Mutating a nanobody against a Bacillus taeanensis spore germination protein

A phenylalanine on a beta strand presented its aromatic ring to the nanobody, amid a patch of small and hydrophobic residues bordered by charged ones. This site belonged to the target, the spore germination GerAC-like C-terminal domain-containing protein of Bacillus taeanensis. All structures here were modeled, and every statement about binding is a prediction from those models, not a measurement.

Target sequence: MVKMLKFAGVAAFKDDKLAGFLNEKETQGLNWVIGDVKRRVLTMNSMLKDDKLISIEVIRANTQIEPRLEGDNLSFIIHVEEEGALVDQQSVNHLKAKSKKIVDYLRKVEEKNEELIEEEIKLAMAKVQGDIQADILGFGQALQKKSPEKWNEVKEKWEELFPNIDYEVKVTAKIIKTNLKKGTYQSKD

Starting nanobody: QVQLVESGGGLVQAGGSLRLSCAASGYTSSIYAMGWFRQAPGKEREGVAAMTIKSGRTLYADSVKGRFTISRDKGKNTVYLQMDSLKPEDTATYYCAALRTKRIVGAFDHWGQGTQVTVSS

Predicted structure:
Amino acid sequence: MVKMLKFAGVAAFKDDKLAGFLNEKETQGLNWVIGDVKRRVLTMNSMLKDDKLISIEVIRANTQIEPRLEGDNLSFIIHVEEEGALVDQQSVNHLKAKSKKIVDYLRKVEEKNEELIEEEIKLAMAKVQGDIQADILGFGQALQKKSPEKWNEVKEKWEELFPNIDYEVKVTAKIIKTNLKKGTYQSKD
Amino acid sequence: QVQLVESGGGLVQAGGSLRLSCAASGYTSSIYAMGWFRQAPGKEREGVAAMTIKSGRTLYADSVKGRFTISRDKGKNTVYLQMDSLKPEDTATYYCAALRTKRIVGAFDHWGQGTQVTVSS
């Protein structure tokens, strides 16, 4: 038995300063924003049976931070595209692949997965903007790439501005693999 | 490899003090930061205090700020956590941890076995 199975002691740094600790959910959300999500497993309640869990293994994730300039207003959109595999170890799998019912089910799983990812991102943003108050996410870099002129206007006060910058999250999650066609584990035992 | 050994845990009355020590050995020249984390039964492990080894910059969780002090021996690979004004909610297993590579967000990747701190009311 290994007492050190929990991963997360995570700290954020700004320059050479320790800026704050992150808990597990905040770290997961931050990883979505910076695009560093690999081999993550997301768990949710099965929508086919109330007391069962299903899991989605993240295969690929891509994140883009998009600055928006609307007059004097500067805001950001965090775009996340996730592709995952449905690993249904706790649900009864009687549905045939490619039926309308399985297609509808997968759409609902994707929507719930999008909500979970967005919730984690919002927790990370609250921590980073509220407690850490430092742009450790690359928002300034994204602004510099999109509009060097606007960046030059704000760069001297960027760390003062960043904690109050408005943002929006847009997540697209797709199930690209399933194992719903195999026999139900419960029918054998 | 880096090895971390905690000591100094125990049972103490509320309002009392304890001092934890963490001795690092092995390939310690690569350690960028060391810190203390704690975990109470049924709770998520949480950061308590950390410091950068070379520059001595410190970080404290809000719940312990003003009561706990992290420090180190200059010239030795030992960090300490002085815990004053202890409360029953400080009861937990305390873990020493080291972070070897600076990143903007860094995971502490070396951990001690933990030492129990119990604060009675």
């Amino acid at each position: 038995m290994v007492k050190m199975l929990k991963f997360a002691g995570v700290a954020a740094f700004k320059d050479d300063k320790l800026a704050g600790f992150l808990n597990e959910k905040e770290t997961q959300g931050l990883n979505w924003v910076i695009g560093d999500v690999k081999r993550r497993v997301l768990t949710m309640n099965s929508m086919l049976k109330d007391d069962k869990l299903i899991s989605i293994e993240v295969i690929r994730a891509n994140t883009q931070i998009e600055p928006r300039l609307e007059g004097d207003n500067l805001s950001f959109i965090i775009h996340v595209e996730e592709e995952g595999a449905l690993v249904d170890q706790q649900s009864v799998n009687h549905l045939k692949a490619k039926s309308k019912k399985i297609v509808d089910y997968l759409r609902k799983v994707e929507e719930k997965n999008e909500e979970l990812i967005e919730e984690e991102i919002k927790l990370a943003m609250a921590k980073v903007q509220g407690d850490i108050q430092a742009d450790i996410l690359g928002f300034g870099q994204a602004l510099q790439k999109k509009s060097p002129e606007k960046w030059n206007e704000v760069k001297e006060k960027w760390e003062e501005l960043f904690p109050n910058i408005d943002y929006e999250v847009k997540v697209t999650a797709k199930i690209i693999k399933t194992n719903l066609k195999k026999g139900t584990y419960q029918s054998k035992d | 490899q880096v090895q971390l050994v905690e000591s100094g845990g125990g049972l103490v009355q509320a309002g009392g003090s304890l001092r934890l020590s963490c001795a690092a050995s092995g390939y310690t020249s690569s350690i960028y930061a060391m810190g203390w984390f704690r975990q109470a039964p049924g709770k998520e492990r949480e950061g308590v205090a950390a410091m950068t080894i070379k520059s001595g910059r410190t970080l404290y969780a809000d719940s312990v700020k003003g009561r706990f002090t992290i420090s180190r021996d200059k010239g030795k690979n030992t960090v300490y956590l002085q815990m004053d004004s202890l409360k029953p909610e400080d009861t937990a297993t305390y873990y020493c941890a080291a972070l070897r590579t600076k990143r903007i967000v860094g995971a502490f990747d070396h951990w001690g076995q933990g030492t129990q701190v119990t604060v009675s009311s």

In the starting model, the binder's CDR3 ran along a target strand, with I104, G106 and F108 forming backbone hydrogen bonds to target F13, A11 and G9, respectively. CDR2 lay over target L18, G20 and F21, while framework residues F37 and W111 rested against target G9. Each variant was made from the current lead, the best design so far, and compared with it.

1. A33G was expected to reduce affinity. This CDR1 alanine had only grazed target F13, and glycine made no lasting contact. So faint a contact explained little, although glycine may also have made the local backbone more flexible. Alanine was retained.

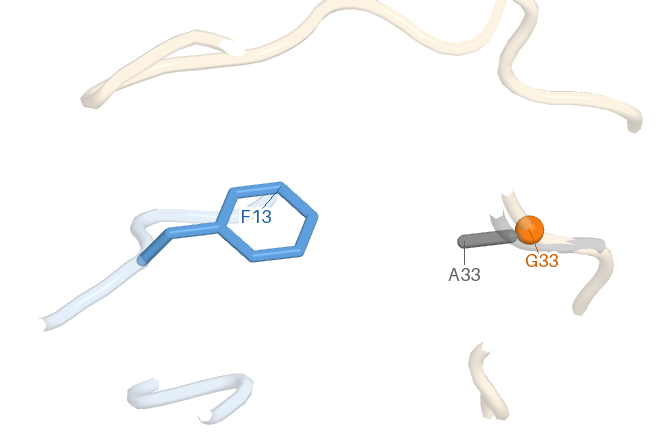
A33G near target F13, with the old side chain in gray, the new one in orange and target residues in blue. Here and below, any dashes link polar atoms that lie close in one sampled model; the text follows the consensus of the predictions, so the two can differ.

2. For L99S, the prediction was reduced affinity. The CDR3 leucine had leaned against target F13, whereas the small, polar serine found no stable partner. Binder A33 settled against F13, but R57 left target K17. The lost packing, the added polarity or both could have been responsible, and the starting design remained the current lead.

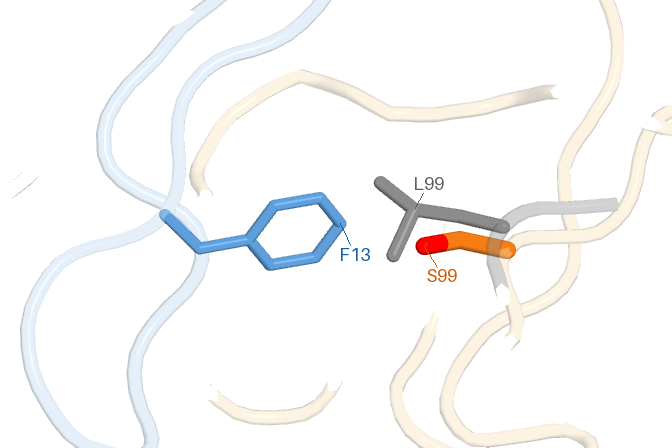
L99S in CDR3, shown with target F13.

3. I104P was expected to enhance affinity. Like isoleucine, the CDR3 proline touched target I136 and formed a backbone hydrogen bond with target F13, while binder W111 gained a contact with target F7. Proline can accept such a bond through its carbonyl, and its ring may have held the loop in a suitable shape. This variant became the current lead.

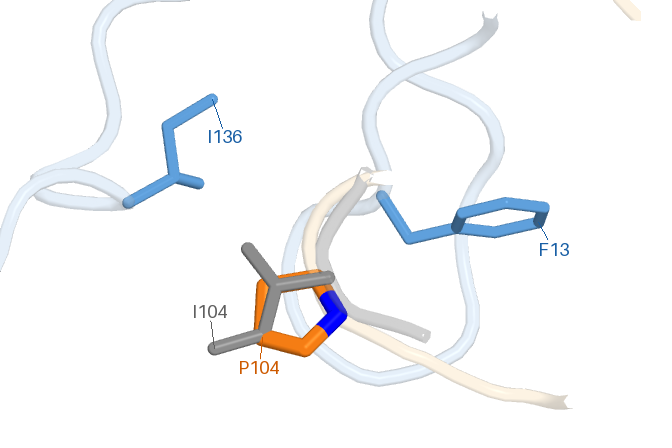
I104P, shown with target F13 and I136.

4. Together, A50V, L99A and G106L were expected to enhance affinity. In CDR2, V50 met target F21 as alanine had, while in CDR3, A99 gave up the contact with target F13. L106 kept glycine's backbone bond to target A11 and added side-chain packing against A11, F13 and L18. Binder R57 gained a salt bridge and a hydrogen bond with target D16, though binder Y32, E44 and T52 each lost an interaction. Covering the hydrophobic patch plausibly outweighed shortening residue 99, but no mutation could be credited alone. All three were carried forward.

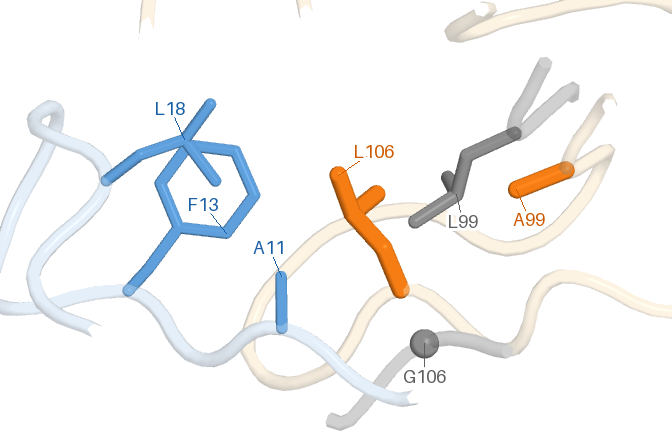
G106L and L99A, shown with target A11, F13 and L18.

5. Y32W was predicted to reduce affinity sharply. Both CDR1 rings lay against target F13, but with tryptophan present, binder L106 lost its packing on target A11 and L18. Binder K102 also replaced R57 in the salt bridge to target D16. The bulkier ring may have disturbed the fit around F13, and tyrosine stayed.

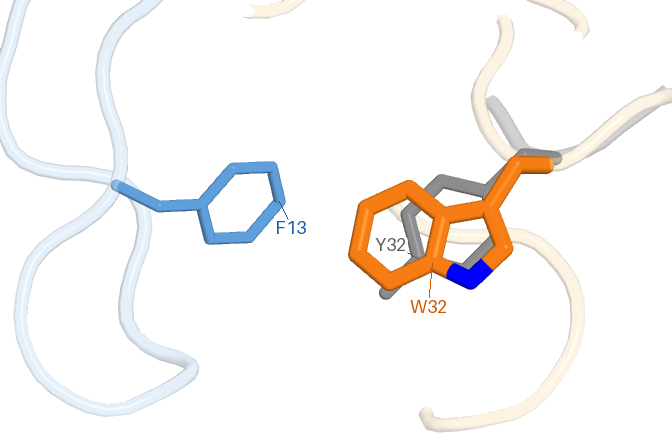
Y32W in CDR1, shown with target F13.

6. The combination of V50P, V105N and L106R was expected to reduce affinity greatly. In the current lead, V50 had touched target F21, V105 target I136, and L106 target A11, F13 and L18. The variant could not be placed reliably on the target, so its contacts were unknown. Polar or charged groups probably suited these nonpolar surfaces poorly, and proline may have distorted CDR2. None of the mutations was kept.

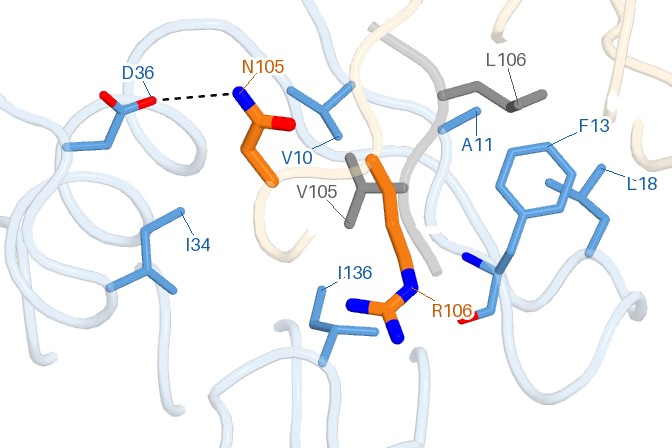
L106R and V105N, shown with target residues including A11, F13, L18 and I136.

7. With L59G, modeled affinity was reduced. The CDR2 leucine had spanned target L18, G20 and F21, whereas glycine only brushed L18. Binder V50 and A61 picked up contacts with L18 and F21, respectively, but apparently could not replace a side chain covering that stretch of strand. The current lead kept leucine.

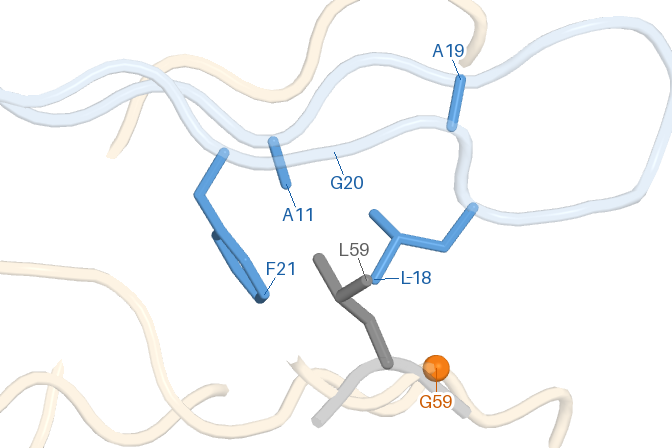
L59G, shown with target A11, L18, A19, G20 and F21.

8. Y32D, L59I and R103H jointly brought a large reduction in predicted affinity. D32 lost the contact with target F13, while I59 preserved leucine's contacts and added target A19. In CDR3, R103 had rested on F13 and bonded to the backbone of target D15, but histidine scarcely reached target D16. Binder R57 also lost its salt bridge. The losses around F13 seemed likelier causes than the conservative change at 59, though the effects were not separated. The variant was set aside.

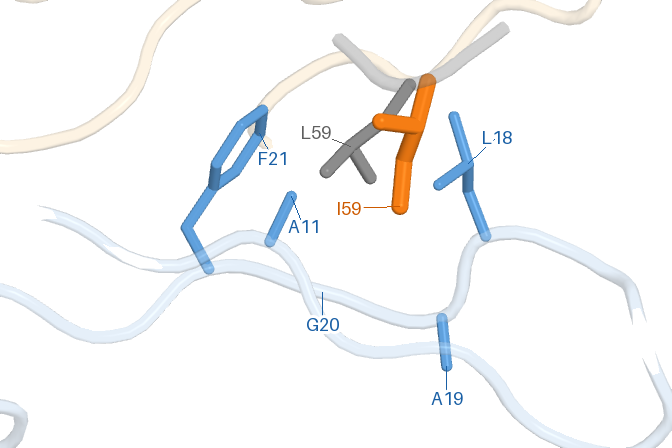
L59I, shown with target A11, L18, A19, G20 and F21.

9. L106Q was expected to reduce affinity substantially. Glutamine preserved the backbone bond to target A11 and still touched F13, but no longer packed against A11 or L18. The salt bridge to target D16 again passed from binder R57 to K102. This single mutation suggested that the patch favored a branched, nonpolar side chain over an amide, which is costly to remove from water. Leucine remained.

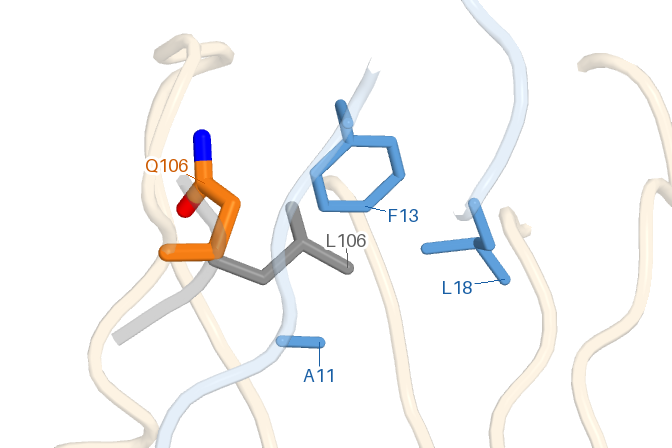
L106Q, shown with target A11, F13 and L18.

10. For R103K, P104I and L106S together, the expectation was greatly reduced affinity. The original residues had supplied hydrogen bonds to the backbones of target D15, F13 and A11, along with packing around F13. No dependable model of the new complex emerged. Reversing the proline mutation and placing a polar residue at 106 both matched earlier unfavorable choices, while the effect of lysine was unknown. The current lead was unchanged.

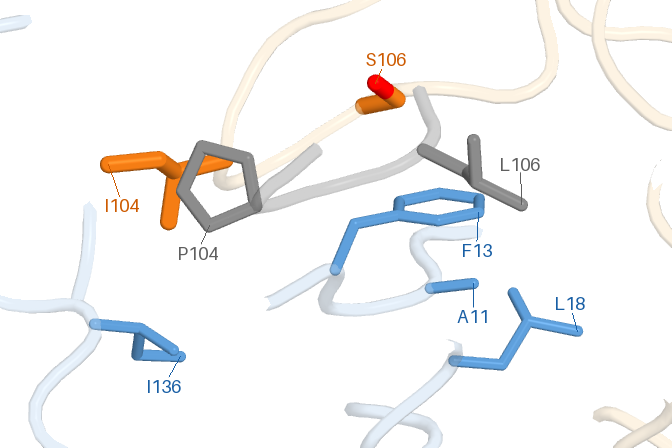
L106S and P104I, shown with target A11, F13, L18 and I136.

11. A107F was expected to enhance affinity. The CDR3 alanine had made only glancing contact with target G9, but phenylalanine reached V10 on the target strand and L30 on a neighboring helix. Binder E44 also gained a hydrogen bond to the backbone of target E24. The ring probably buried hydrophobic surface beyond the reach of a methyl group, and this variant became the current lead.

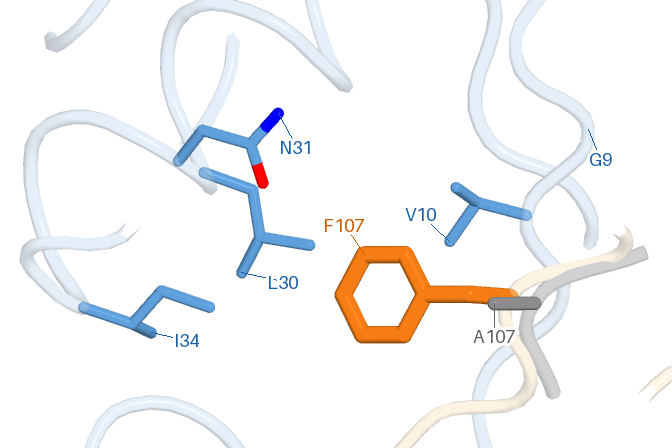
A107F, shown with target G9, V10, L30, N31 and I34.

12. S55E left predicted affinity essentially unchanged. Neither serine nor glutamate at this CDR2 position made a persistent contact with the target, so the added charge presumably stayed in solvent. The mutation was not adopted.

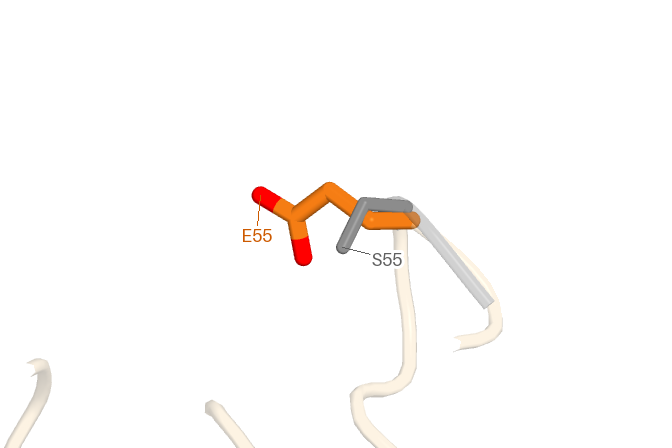
S55E in CDR2, with no target residue close enough to be drawn.

13. Reduced affinity was expected from R103I. Arginine had lain against target F13 and D16 while bonding to the backbone of D15, and isoleucine kept only a faint contact with F13. The position appeared to suit a long side chain with a hydrogen-bonding tip, able to bridge the aromatic ring and the acidic loop. Arginine was kept.

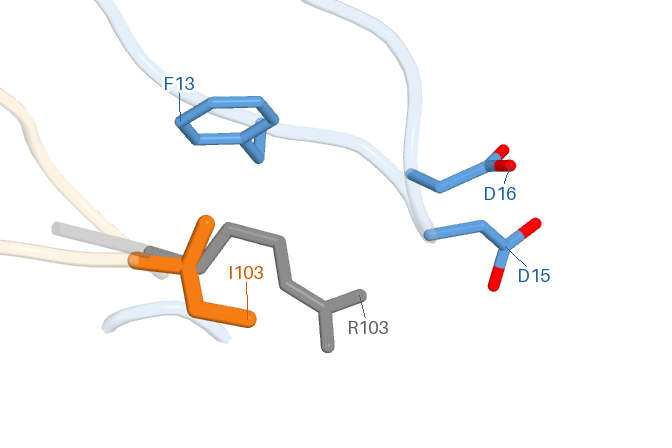
R103I, shown with target F13, D15 and D16.

14. F108S was predicted to reduce affinity severely. The CDR3 phenylalanine had both covered target G9 and formed a backbone bond with it. Serine did neither, merely skimming target K6, F7 and A8. Contacts shifted elsewhere too, with binder F37 leaving target F21 and binder R103 leaving target F13. The ring may therefore have helped seat the whole interface, and it was retained.

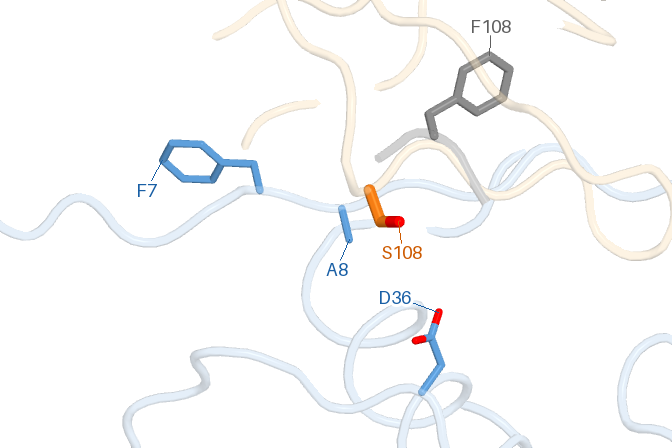
F108S, with the old binder laid onto the new pose beside target F7, A8 and D36.

15. F107Y was expected to leave affinity about the same. Tyrosine still touched target V10, but exchanged the packing on L30 for a hydrogen bond to N31 in the target helix. The gain and loss seemed to balance, and the current lead kept phenylalanine.

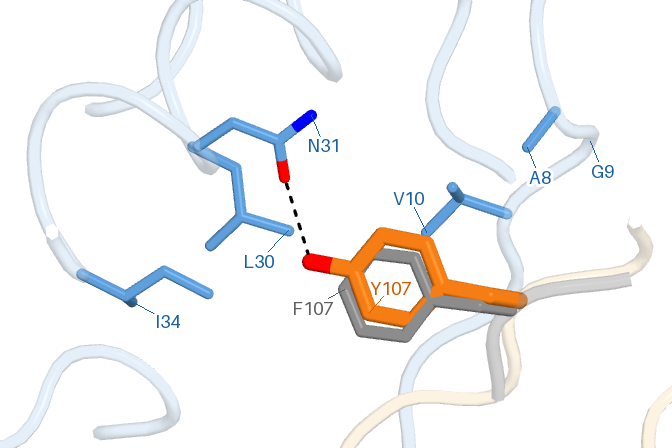
F107Y, shown with target residues including V10, L30 and N31.

The best design overall was variant 11, which carried A50V, L99A, I104P, G106L and A107F. Its interface was modeled with confidence, and its predicted affinity was far higher than that of the starting nanobody.

Final nanobody: QVQLVESGGGLVQAGGSLRLSCAASGYTSSIYAMGWFRQAPGKEREGVAVMTIKSGRTLYADSVKGRFTISRDKGKNTVYLQMDSLKPEDTATYYCAAARTKRPVLFFDHWGQGTQVTVSS

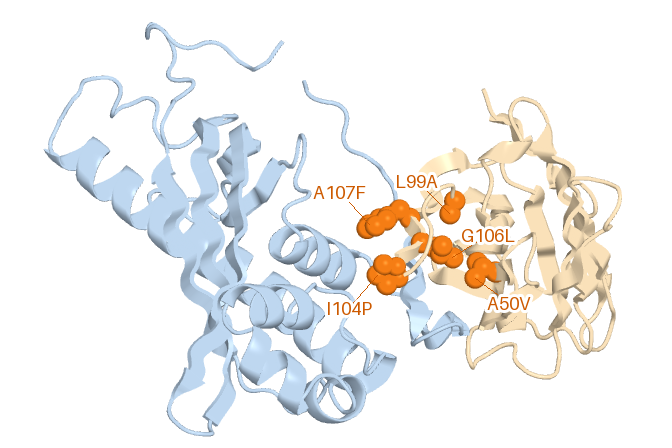
The final complex, with the target in pale blue, the binder in pale orange and the side chains that differ from the start as orange spheres.

Against this target, the predictions favored a CDR3 that paired its backbone with target G9, A11 and F13 and covered the surrounding surface with hydrophobic side chains. In the binder, that meant proline at 104, leucine at 106 against target A11, F13 and L18, phenylalanine or tyrosine at 107 toward the helix, and phenylalanine at 108 over target G9. Around this core, they favored tyrosine at 32 beside target F13, arginine at 103 reaching the acidic loop, and an aliphatic side chain such as leucine at 59 across target L18 to F21.

The predictions disfavored the polar replacements tried at binder positions 106 and 108, tryptophan at 32, glycine at 33 or 59, serine at 99 and isoleucine at 103. Position 55, which made no lasting contact with the target, tolerated a negative charge but gained nothing from it.